Researcher: The target is an alpha-L-rhamnosidase C-terminal domain-containing protein from Sphingomonas.

Target sequence: MNSYNHYAFGAVVGFFYRRLAGIAPAAPGFRRIAVRPVWLPAVGRVAARFESPVGLIATATDGDANGLTRLTLTVPANTVVEVELLAREWREGGTPIDAHPDIRAFTRAGDLVRFEVGSGAYEFSILP

Starting minibinder: NEGELEGPLSEKSEKKFYSLLKELGEIVVEQYSEEDKEKKERLQELIEKIDNGDFSDEDIDEFLELVDDHIDNPKVLGVFEKLVELKREVQNQ

A model of the two together, with the target as the first chain:
């Protein structure tokens, strides 16, 4: 009986912001969590916070006309998340991601790189 | 924090919103292959519910799951840009 005119609009906009900030399920029901940001120059920087069953995940993006250039990521305790980015010269804290001691399961698949990170705060960038 | 207009959408804004939802659904329908026939048919059914004024809160959640399969499609992202513009219009009223 009671329907709210704003639910659908808010739900759609919130969905897009979260997905642009990259937070997505890696398995149904968010049993595993992935971070796969989407950069839209017309929208610009986005940030999202997601209260998952395992804790708070936070992301923020930045970029320019050529694409995503920065991703910050906070991963809660006792948690591993999967990260997927376009294959570029990514670094975390100045260290190339393919030689980074805290980055695991690193692979290249076509025009993508995939890897895992555990609990912590990370700053991924393509800038020197 | 500056906009405290939390009332219902105007009739004009609501029509524009559902028109954008329909556009979004139609784009995604075109992306499904024959292997995804069940998802395609379900999405077509949801689009019909938009047209009939029979689109519920539960329908939105299912609709968005189907759209998520194609979030990287440039046409889908183009509709999101229009939705952001609509959000700004609503907040400035």
């Amino acid at each position: 009986m009671n329907s709210y005119n704003h639910y659908a609009f808010g739900a759609v906009v919130g969905f897009f912001y979260r997905r642009l900030a990259g937070i997505a399920p890696a398995a149904p029901g968010f049993r595993r969590i992935a971070v796969r940001p989407v950069w839209l120059p017309a929208v610009g920087r986005v940030a999202a916070r997601f209260e998952s069953p395992v804790g708070l995940i936070a992301t923020a993006t930045d970029g320019d006309a050529n694409g995503l250039t920065r991703l910050t990521l906070t991963v809660p305790a006792n948690t591993v998340v999967e990260v997927e980015l376009l294959a570029r010269e990514w670094r975390e804290g100045g260290t190339p991601i393919d030689a980074h001691p805290d980055i695991r399961a690193f692979t290249r698949a076509g025009d993508l790189v995939r890897f895992e990170v555990g609990s912590g705060a990370y700053e991924f960038s393509i800038l020197p | 924090n500056e906009g405290e207009l939390e009332g219902p959408l105007s009739e004009k804004s609501e029509k524009k919103f559902y028109s954008l939802l329909k556009e979004l659904g139609e784009i995604v329908v075109e992306q499904y292959s024959e292997e995804d026939k069940e998802k395609k048919e379900r999405l077509q059914e949801l689009i019909e519910k938009i047209d009939n004024g029979d689109f519920s809160d539960e329908d939105i959640d299912e609709f968005l799951e189907l759209v998520d399969d194609h979030i990287d499609n440039p046409k889908v992202l183009g509709v999101f840009e229009k939705l952001v513009e609509l959000k700004r219009e609503v907040q400035n009223q």

Modeller: Every structure and binding outcome here comes from computation, not from experiment.

Researcher: The first design is L9F, in a binder loop where the leucine rests against the target's F9. What happens?

Modeller: Predicted affinity is about the same. The new ring keeps that contact and reaches the target's N5 and H6, but the extra coverage brings no clear benefit. The starting design remains the incumbent.

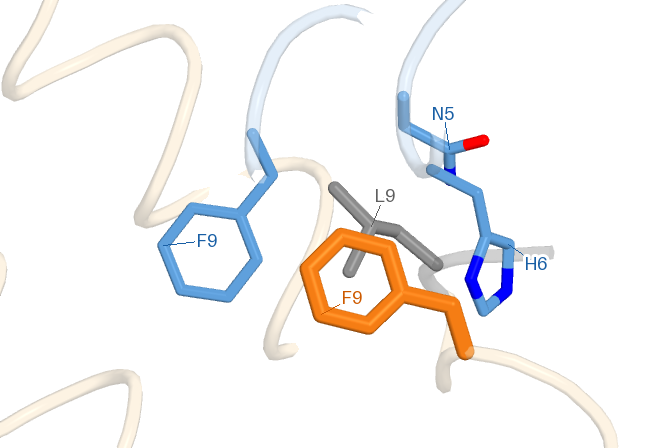
L9F beside target N5, H6 and F9, with the old side chain gray, the new one orange and target residues blue. Dashes in these pictures mark polar contacts in a single prediction; only those that persist from model to model count as bonds in the text.

Researcher: What about F17L, V76K and V90W together? The binder's F17, in helix 1, lies against target A8, F9 and V12. In helix 4, V76 contacts target F16 and V90 grazes target F9.

Modeller: That combination is expected to hurt, so it is dropped. L17 keeps only target F9, and K76 scarcely reaches target F16, although W90 does settle against target F9. Losing aromatic coverage and bringing a charge near a nonpolar surface are both plausible costs, but I cannot separate them.

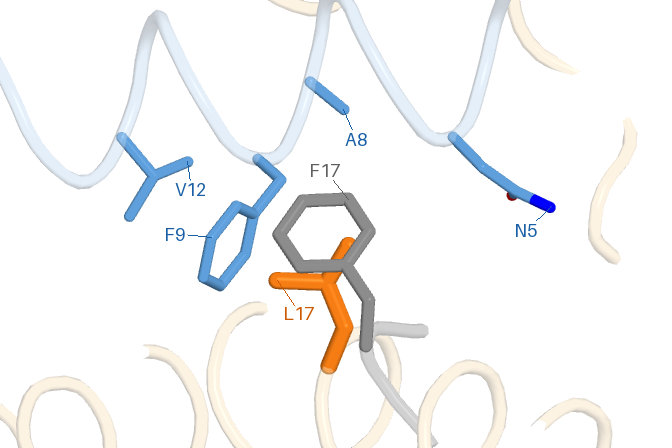
F17L with target N5, A8, F9 and V12.

Researcher: And L64F? That leucine, in binder helix 3, sits against target V12 and F15.

Modeller: There is no clear predicted gain or loss, and the leucine stays. Phenylalanine covers the same residues while some contacts elsewhere rearrange. This hydrophobic patch seems to accept a larger nonpolar side chain without rewarding it.

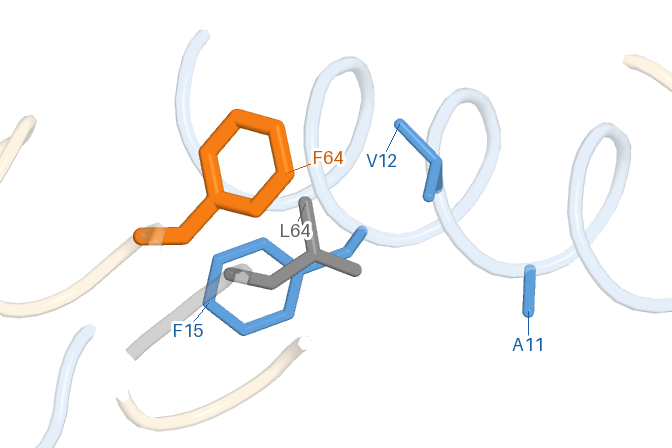
L64F with target A11, V12 and F15.

Researcher: In binder helix 1, L24 touches target F16. How does L24M fare?

Modeller: It is predicted to bind about as tightly as the incumbent, which stands. Methionine meets the same ring, probably supplying much the same greasy surface.

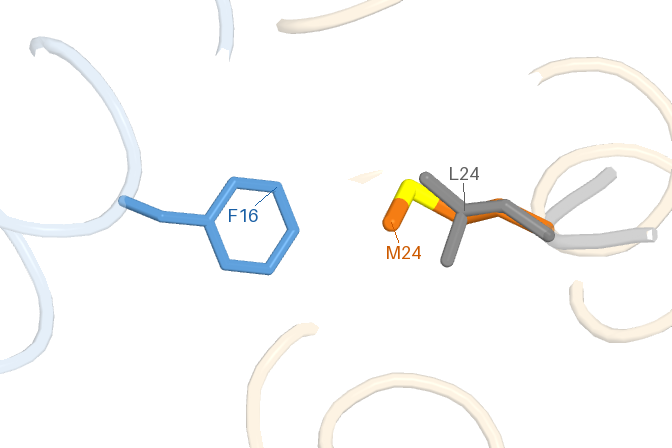
L24M with target F16.

Researcher: Take P8H, E14Y and D57Y. The binder's loop residue P8 brushes target H6, E14 in helix 1 brushes target N5, and D57 in helix 3 leans on target Y7.

Modeller: Predicted affinity hardly moves, and none is kept. H8 has no lasting contact, Y14 lies against target N5 and H6, and Y57 against target Y4 and Y7. The backbone of binder F55 and S56 also hydrogen-bonds to target Y4. The contacts do not explain why these additions yield nothing overall.

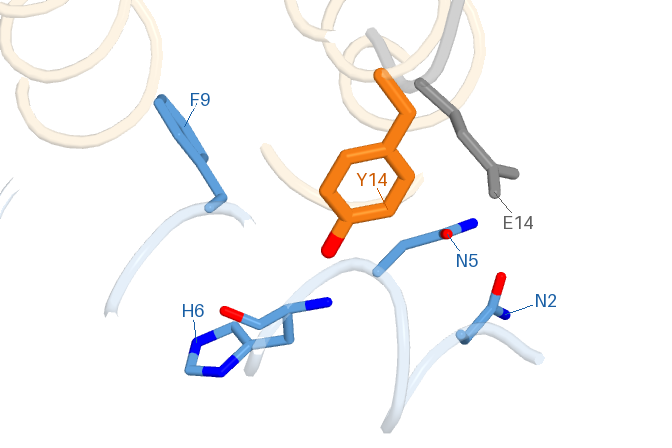
E14Y with target N2, N5, H6 and F9.

Researcher: Back at binder L64, against target V12 and F15, what does L64R do?

Modeller: Predicted affinity falls, so it is set aside. The binder no longer has a reliable modelled placement, leaving no new contacts to describe. Since leucine and phenylalanine both fit, the likely problem is burying a charge against nonpolar side chains.

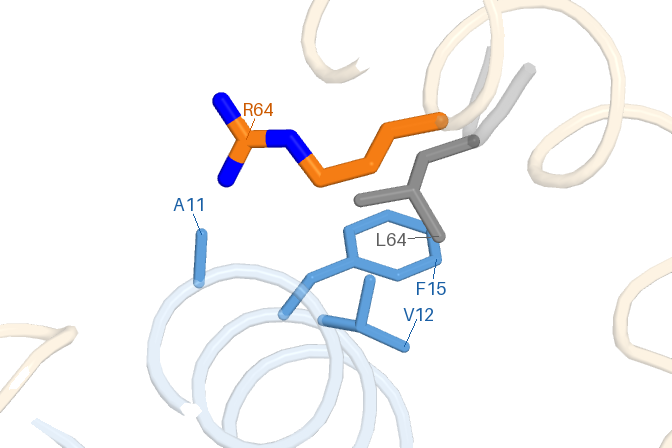
L64R with target A11, V12 and F15.

Researcher: What about V84A in binder helix 4, where the valine only skims target Y17?

Modeller: This design is predicted to bind more tightly and becomes the incumbent. Alanine lightly touches target Y17 and V43, and farther along the helix, binder V90 now rests on target F9. A smaller side chain that favors helices may let helix 4 seat better, though its own contacts explain little.

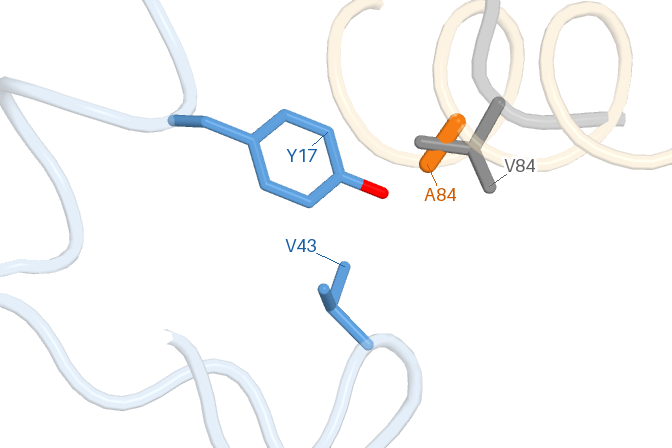
V84A with target Y17 and V43.

Researcher: Now I60M, E81D and R88M. In binder helix 3, I60 covers target Y7, A8 and V12. In helix 4, E81 touches target A42, and R88 has no consistent partner.

Modeller: Together they give a predicted loss and are discarded. The binder shifts on the target. M60 retains only target V12, D81 just grazes target F16 and V43, and M88 finds no partner. Flexible methionine may fill the site less well than branched isoleucine, but this design does not isolate that.

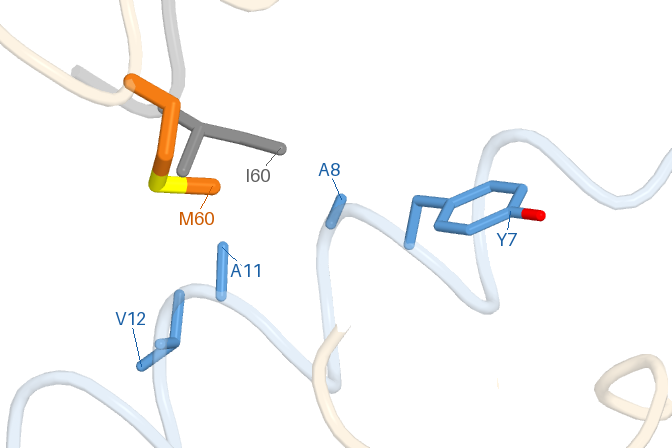
I60M with target Y7, A8, A11 and V12.

Researcher: How about P8L, V67Y and V76M? Binder P8 brushes target H6, while V67 in helix 3 and V76 in helix 4 make no regular contact in the incumbent.

Modeller: Predicted affinity falls sharply, and the incumbent stays. L8 skims target N5, Y67 meets target F15, and M76 stays unengaged, while binder L77 loses target V38. A bulky tyrosine might crowd the interface, or removing proline might loosen the loop, but the contacts do not account for so large a drop.

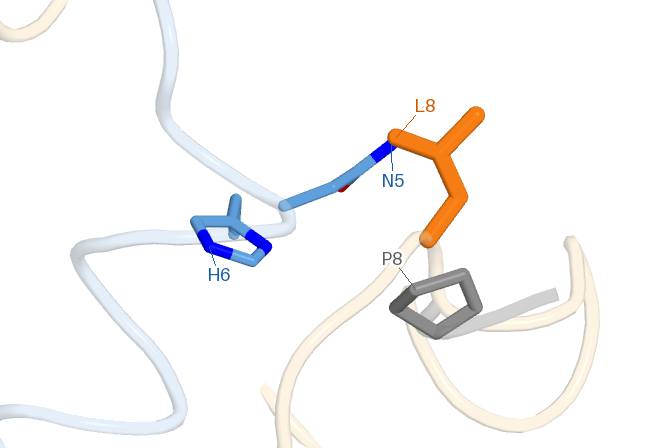
P8L with target N5 and H6.

Researcher: And S13D, in binder helix 1, where the serine does not engage the target?

Modeller: It is expected to leave affinity about where it is, and is not adopted. Aspartate makes no steady contact either, so its charge probably sits too far away to matter.

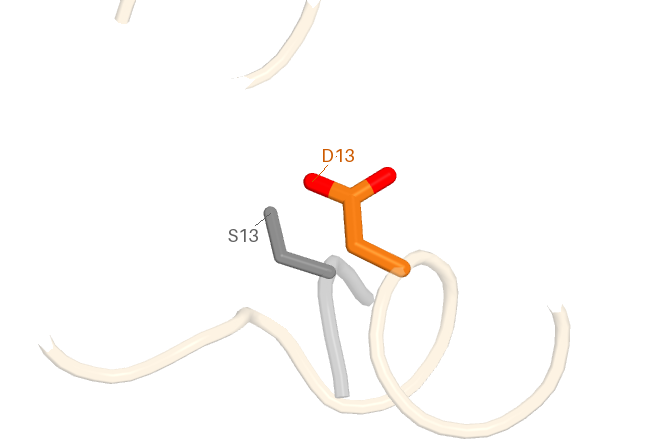
S13D, with no target residue near enough to draw.

Researcher: Consider L64T, I71T and A84R. Binder L64 lies on target V12 and F15, the loop residue I71 on target F15 and R19, and A84 lightly meets target Y17 and V43.

Modeller: The result is a large predicted loss, and the set is rejected. No dependable binding arrangement emerges. The threonines remove hydrophobic surface around target F15, and arginine puts a long, charged side chain where trimming was favorable. Any of these could contribute.

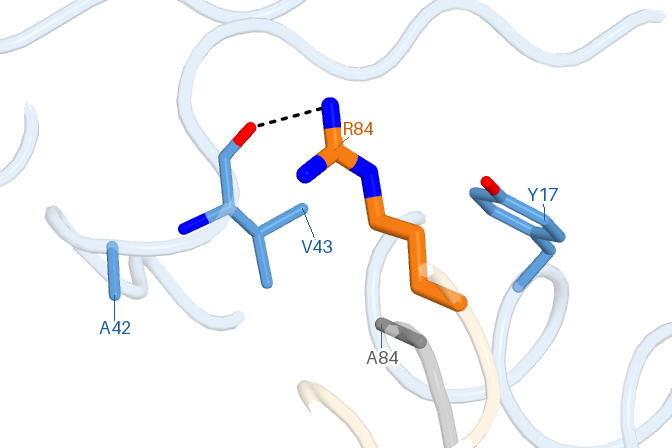
A84R with target Y17, A42 and V43.

Researcher: What of D72Y with E81D and R88M? The binder's loop residue D72 grazes target V38, E81 touches target A42, and R88 has no stable contact.

Modeller: These are expected to enhance affinity, and all carry forward in the new incumbent. Y72 reaches the target's strands, lying against target V38, E84, L86 and L112 and hydrogen-bonding to target R19 and E84. Tyrosine suits such a mixed site, with a ring for the nonpolar residues and a hydroxyl for polar partners. D81 nestles against the target's L40, P41 and A42 loop, hydrogen-bonding to the A42 backbone, and M88 meets target V43.

E81D and R88M also appeared in the losing design with I60M. That makes Y72 a plausible driver here, but no design tests it alone.

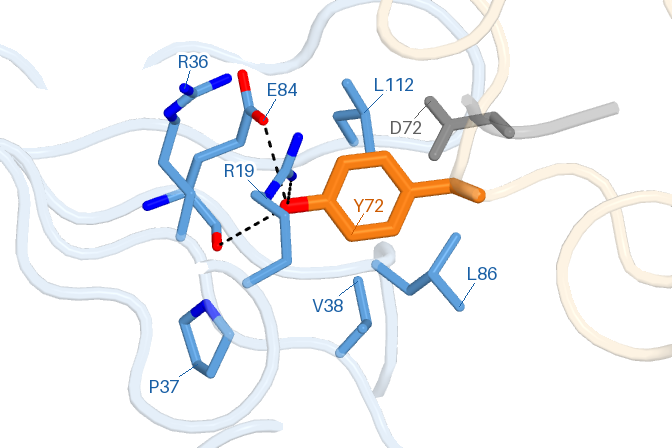
D72Y with target R19, V38, E84, L86 and L112 among the surrounding residues.

Researcher: In binder helix 4, K87 lies along target V13 and Y17. What does K87V do?

Modeller: Predicted affinity rises, so K87V joins the incumbent. Valine sits against target F9, V13 and F16, and binder L83 also picks up target F16. A compact hydrophobic side chain probably suits this nonpolar face better than a long, charged lysine.

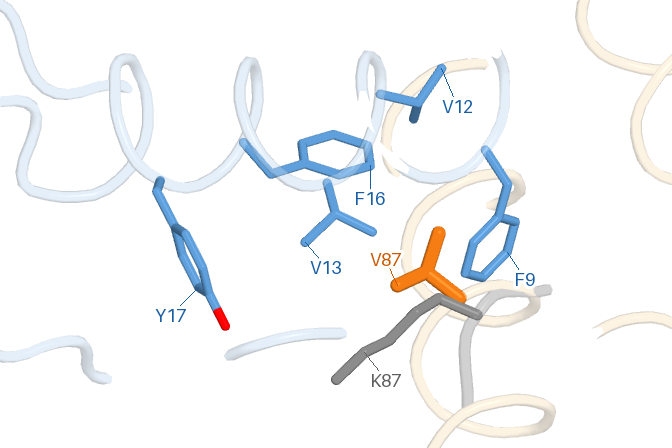
K87V with target F9, V12, V13, F16 and Y17.

Researcher: Then D57H, L77E and V87L? Binder D57 touches target Y4 and Y7, L77 in helix 4 touches target V38, and V87 meets target F9, V13 and F16.

Modeller: They are expected to reduce affinity greatly and are not kept. Each new side chain retains its predecessor's partners, but binder Y72 loses target V38, I60 loses target A11, and E14 loses target N5. Glutamate against a valine may be costly, or leucine may be too bulky at binder position 87. The blame cannot be assigned to one mutation.

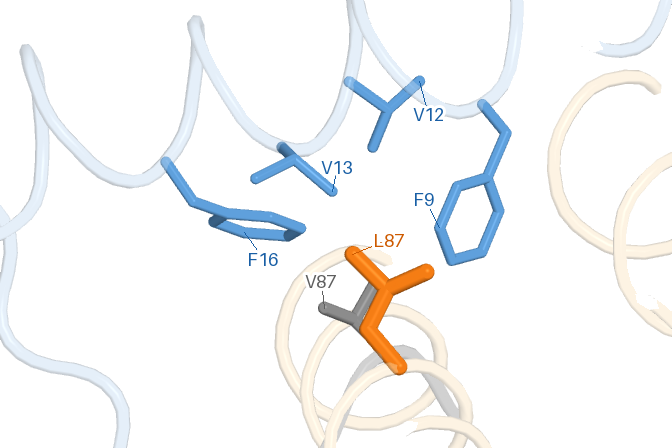
V87L with target F9, V12, V13 and F16.

Researcher: What about E6P, in a binder loop where the glutamate has no regular target partner?

Modeller: It is predicted neither to help nor to hurt appreciably, so glutamate stays. Proline also remains off the target, and any stiffening of the loop seems to matter little.

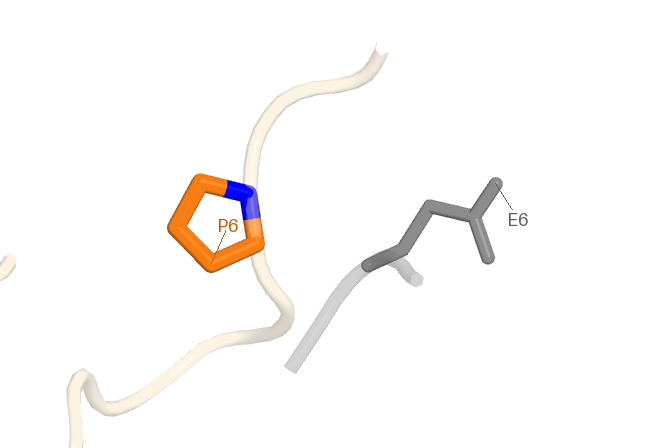
E6P, with the old binder overlaid on the new pose and no target residue close enough to show.

Researcher: And N73D? That binder asparagine is in the loop beside Y72 and has no persistent target contact.

Modeller: Predicted affinity holds level, and the incumbent is unchanged. Aspartate finds no partner either, which probably explains why the added charge has little effect.

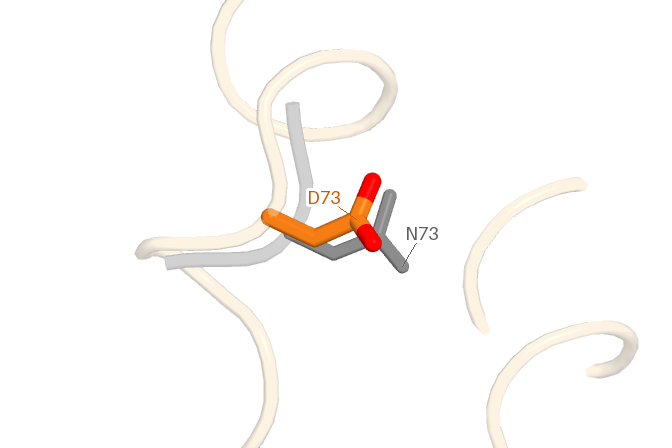
N73D, with no target residue within drawing range.

Researcher: How does F80M do? In binder helix 4, F80 sits among target F15, F16 and L40.

Modeller: The design is expected to bind about equally well, and phenylalanine is retained. Methionine touches the same residues, though binder V87 loses target V13. The site appears to accept a sizeable hydrophobic side chain with or without a ring.

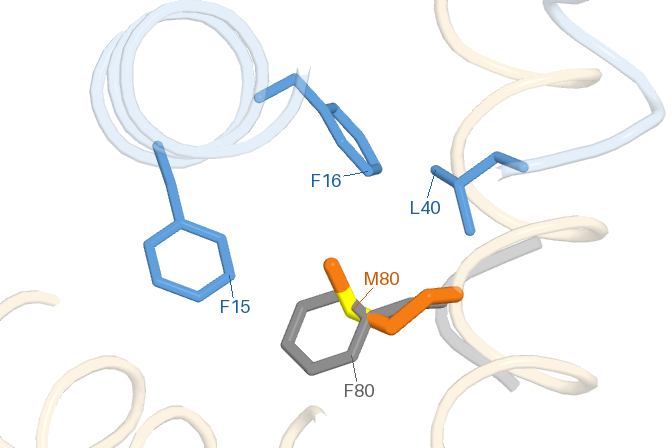
F80M with target F15, F16 and L40.

Researcher: In the incumbent, binder E14 rests against target N5 and hydrogen-bonds to it. What about E14L?

Modeller: There is little predicted change, and the mutation is not taken up. Leucine loses the hydrogen bond and makes no steady contact. That bond is probably worth little, perhaps because water competes for it.

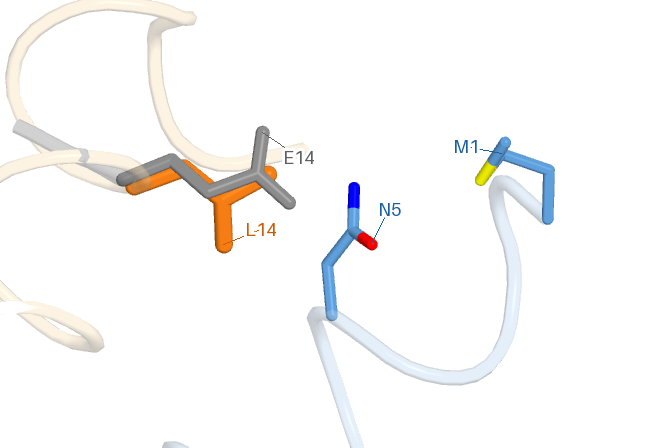
E14L with target M1 and N5.

Researcher: Which design is best overall?

Modeller: The one carrying D72Y, E81D, V84A, K87V and R88M. It is predicted to bind far more tightly than the start, with a confidently modelled interface.

Final sequence: NEGELEGPLSEKSEKKFYSLLKELGEIVVEQYSEEDKEKKERLQELIEKIDNGDFSDEDIDEFLELVDDHIYNPKVLGVFDKLAELVMEVQNQ

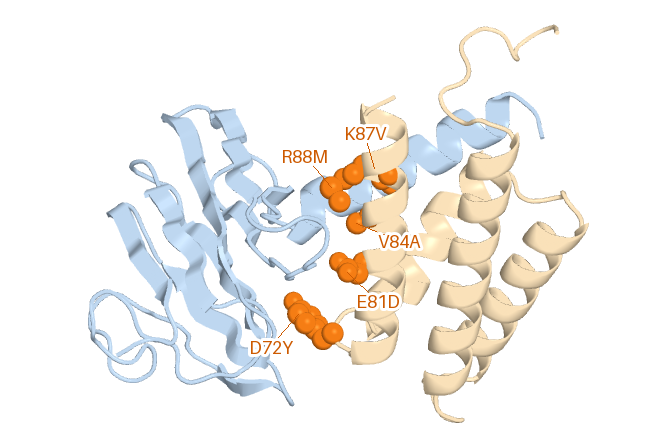
The final complex, with the target pale blue, the binder pale orange and side chains that differ from the start as orange spheres.

Researcher: What does this target want from a binder?

Modeller: The predictions favor hydrophobic coverage of the target's helical face at A8, F9, V12, V13, F15 and F16. Binder F17, I60, L64, I71, F80 and V87 supply much of it. Binder position 64 accepts leucine or phenylalanine, and 80 accepts phenylalanine or methionine. Alanine is favored over valine at 84, and valine over lysine at 87.

Around that core, the predictions favor, as a set, binder Y72 reaching the target's strands, D81 bonding to the backbone of target A42, and M88 against target V43. Binder L77 covers target V38, and D68 forms a salt bridge with target R19.

They argue against arginine at binder position 64. More tentatively, since the evidence comes from combined mutations, they discourage shrinking F17, making I71 or L77 polar, and adding bulk at 67 or 84. The substitutions tried at binder positions 6, 9, 13, 14, 24 and 73 bring no clear predicted gain, even when they add contacts.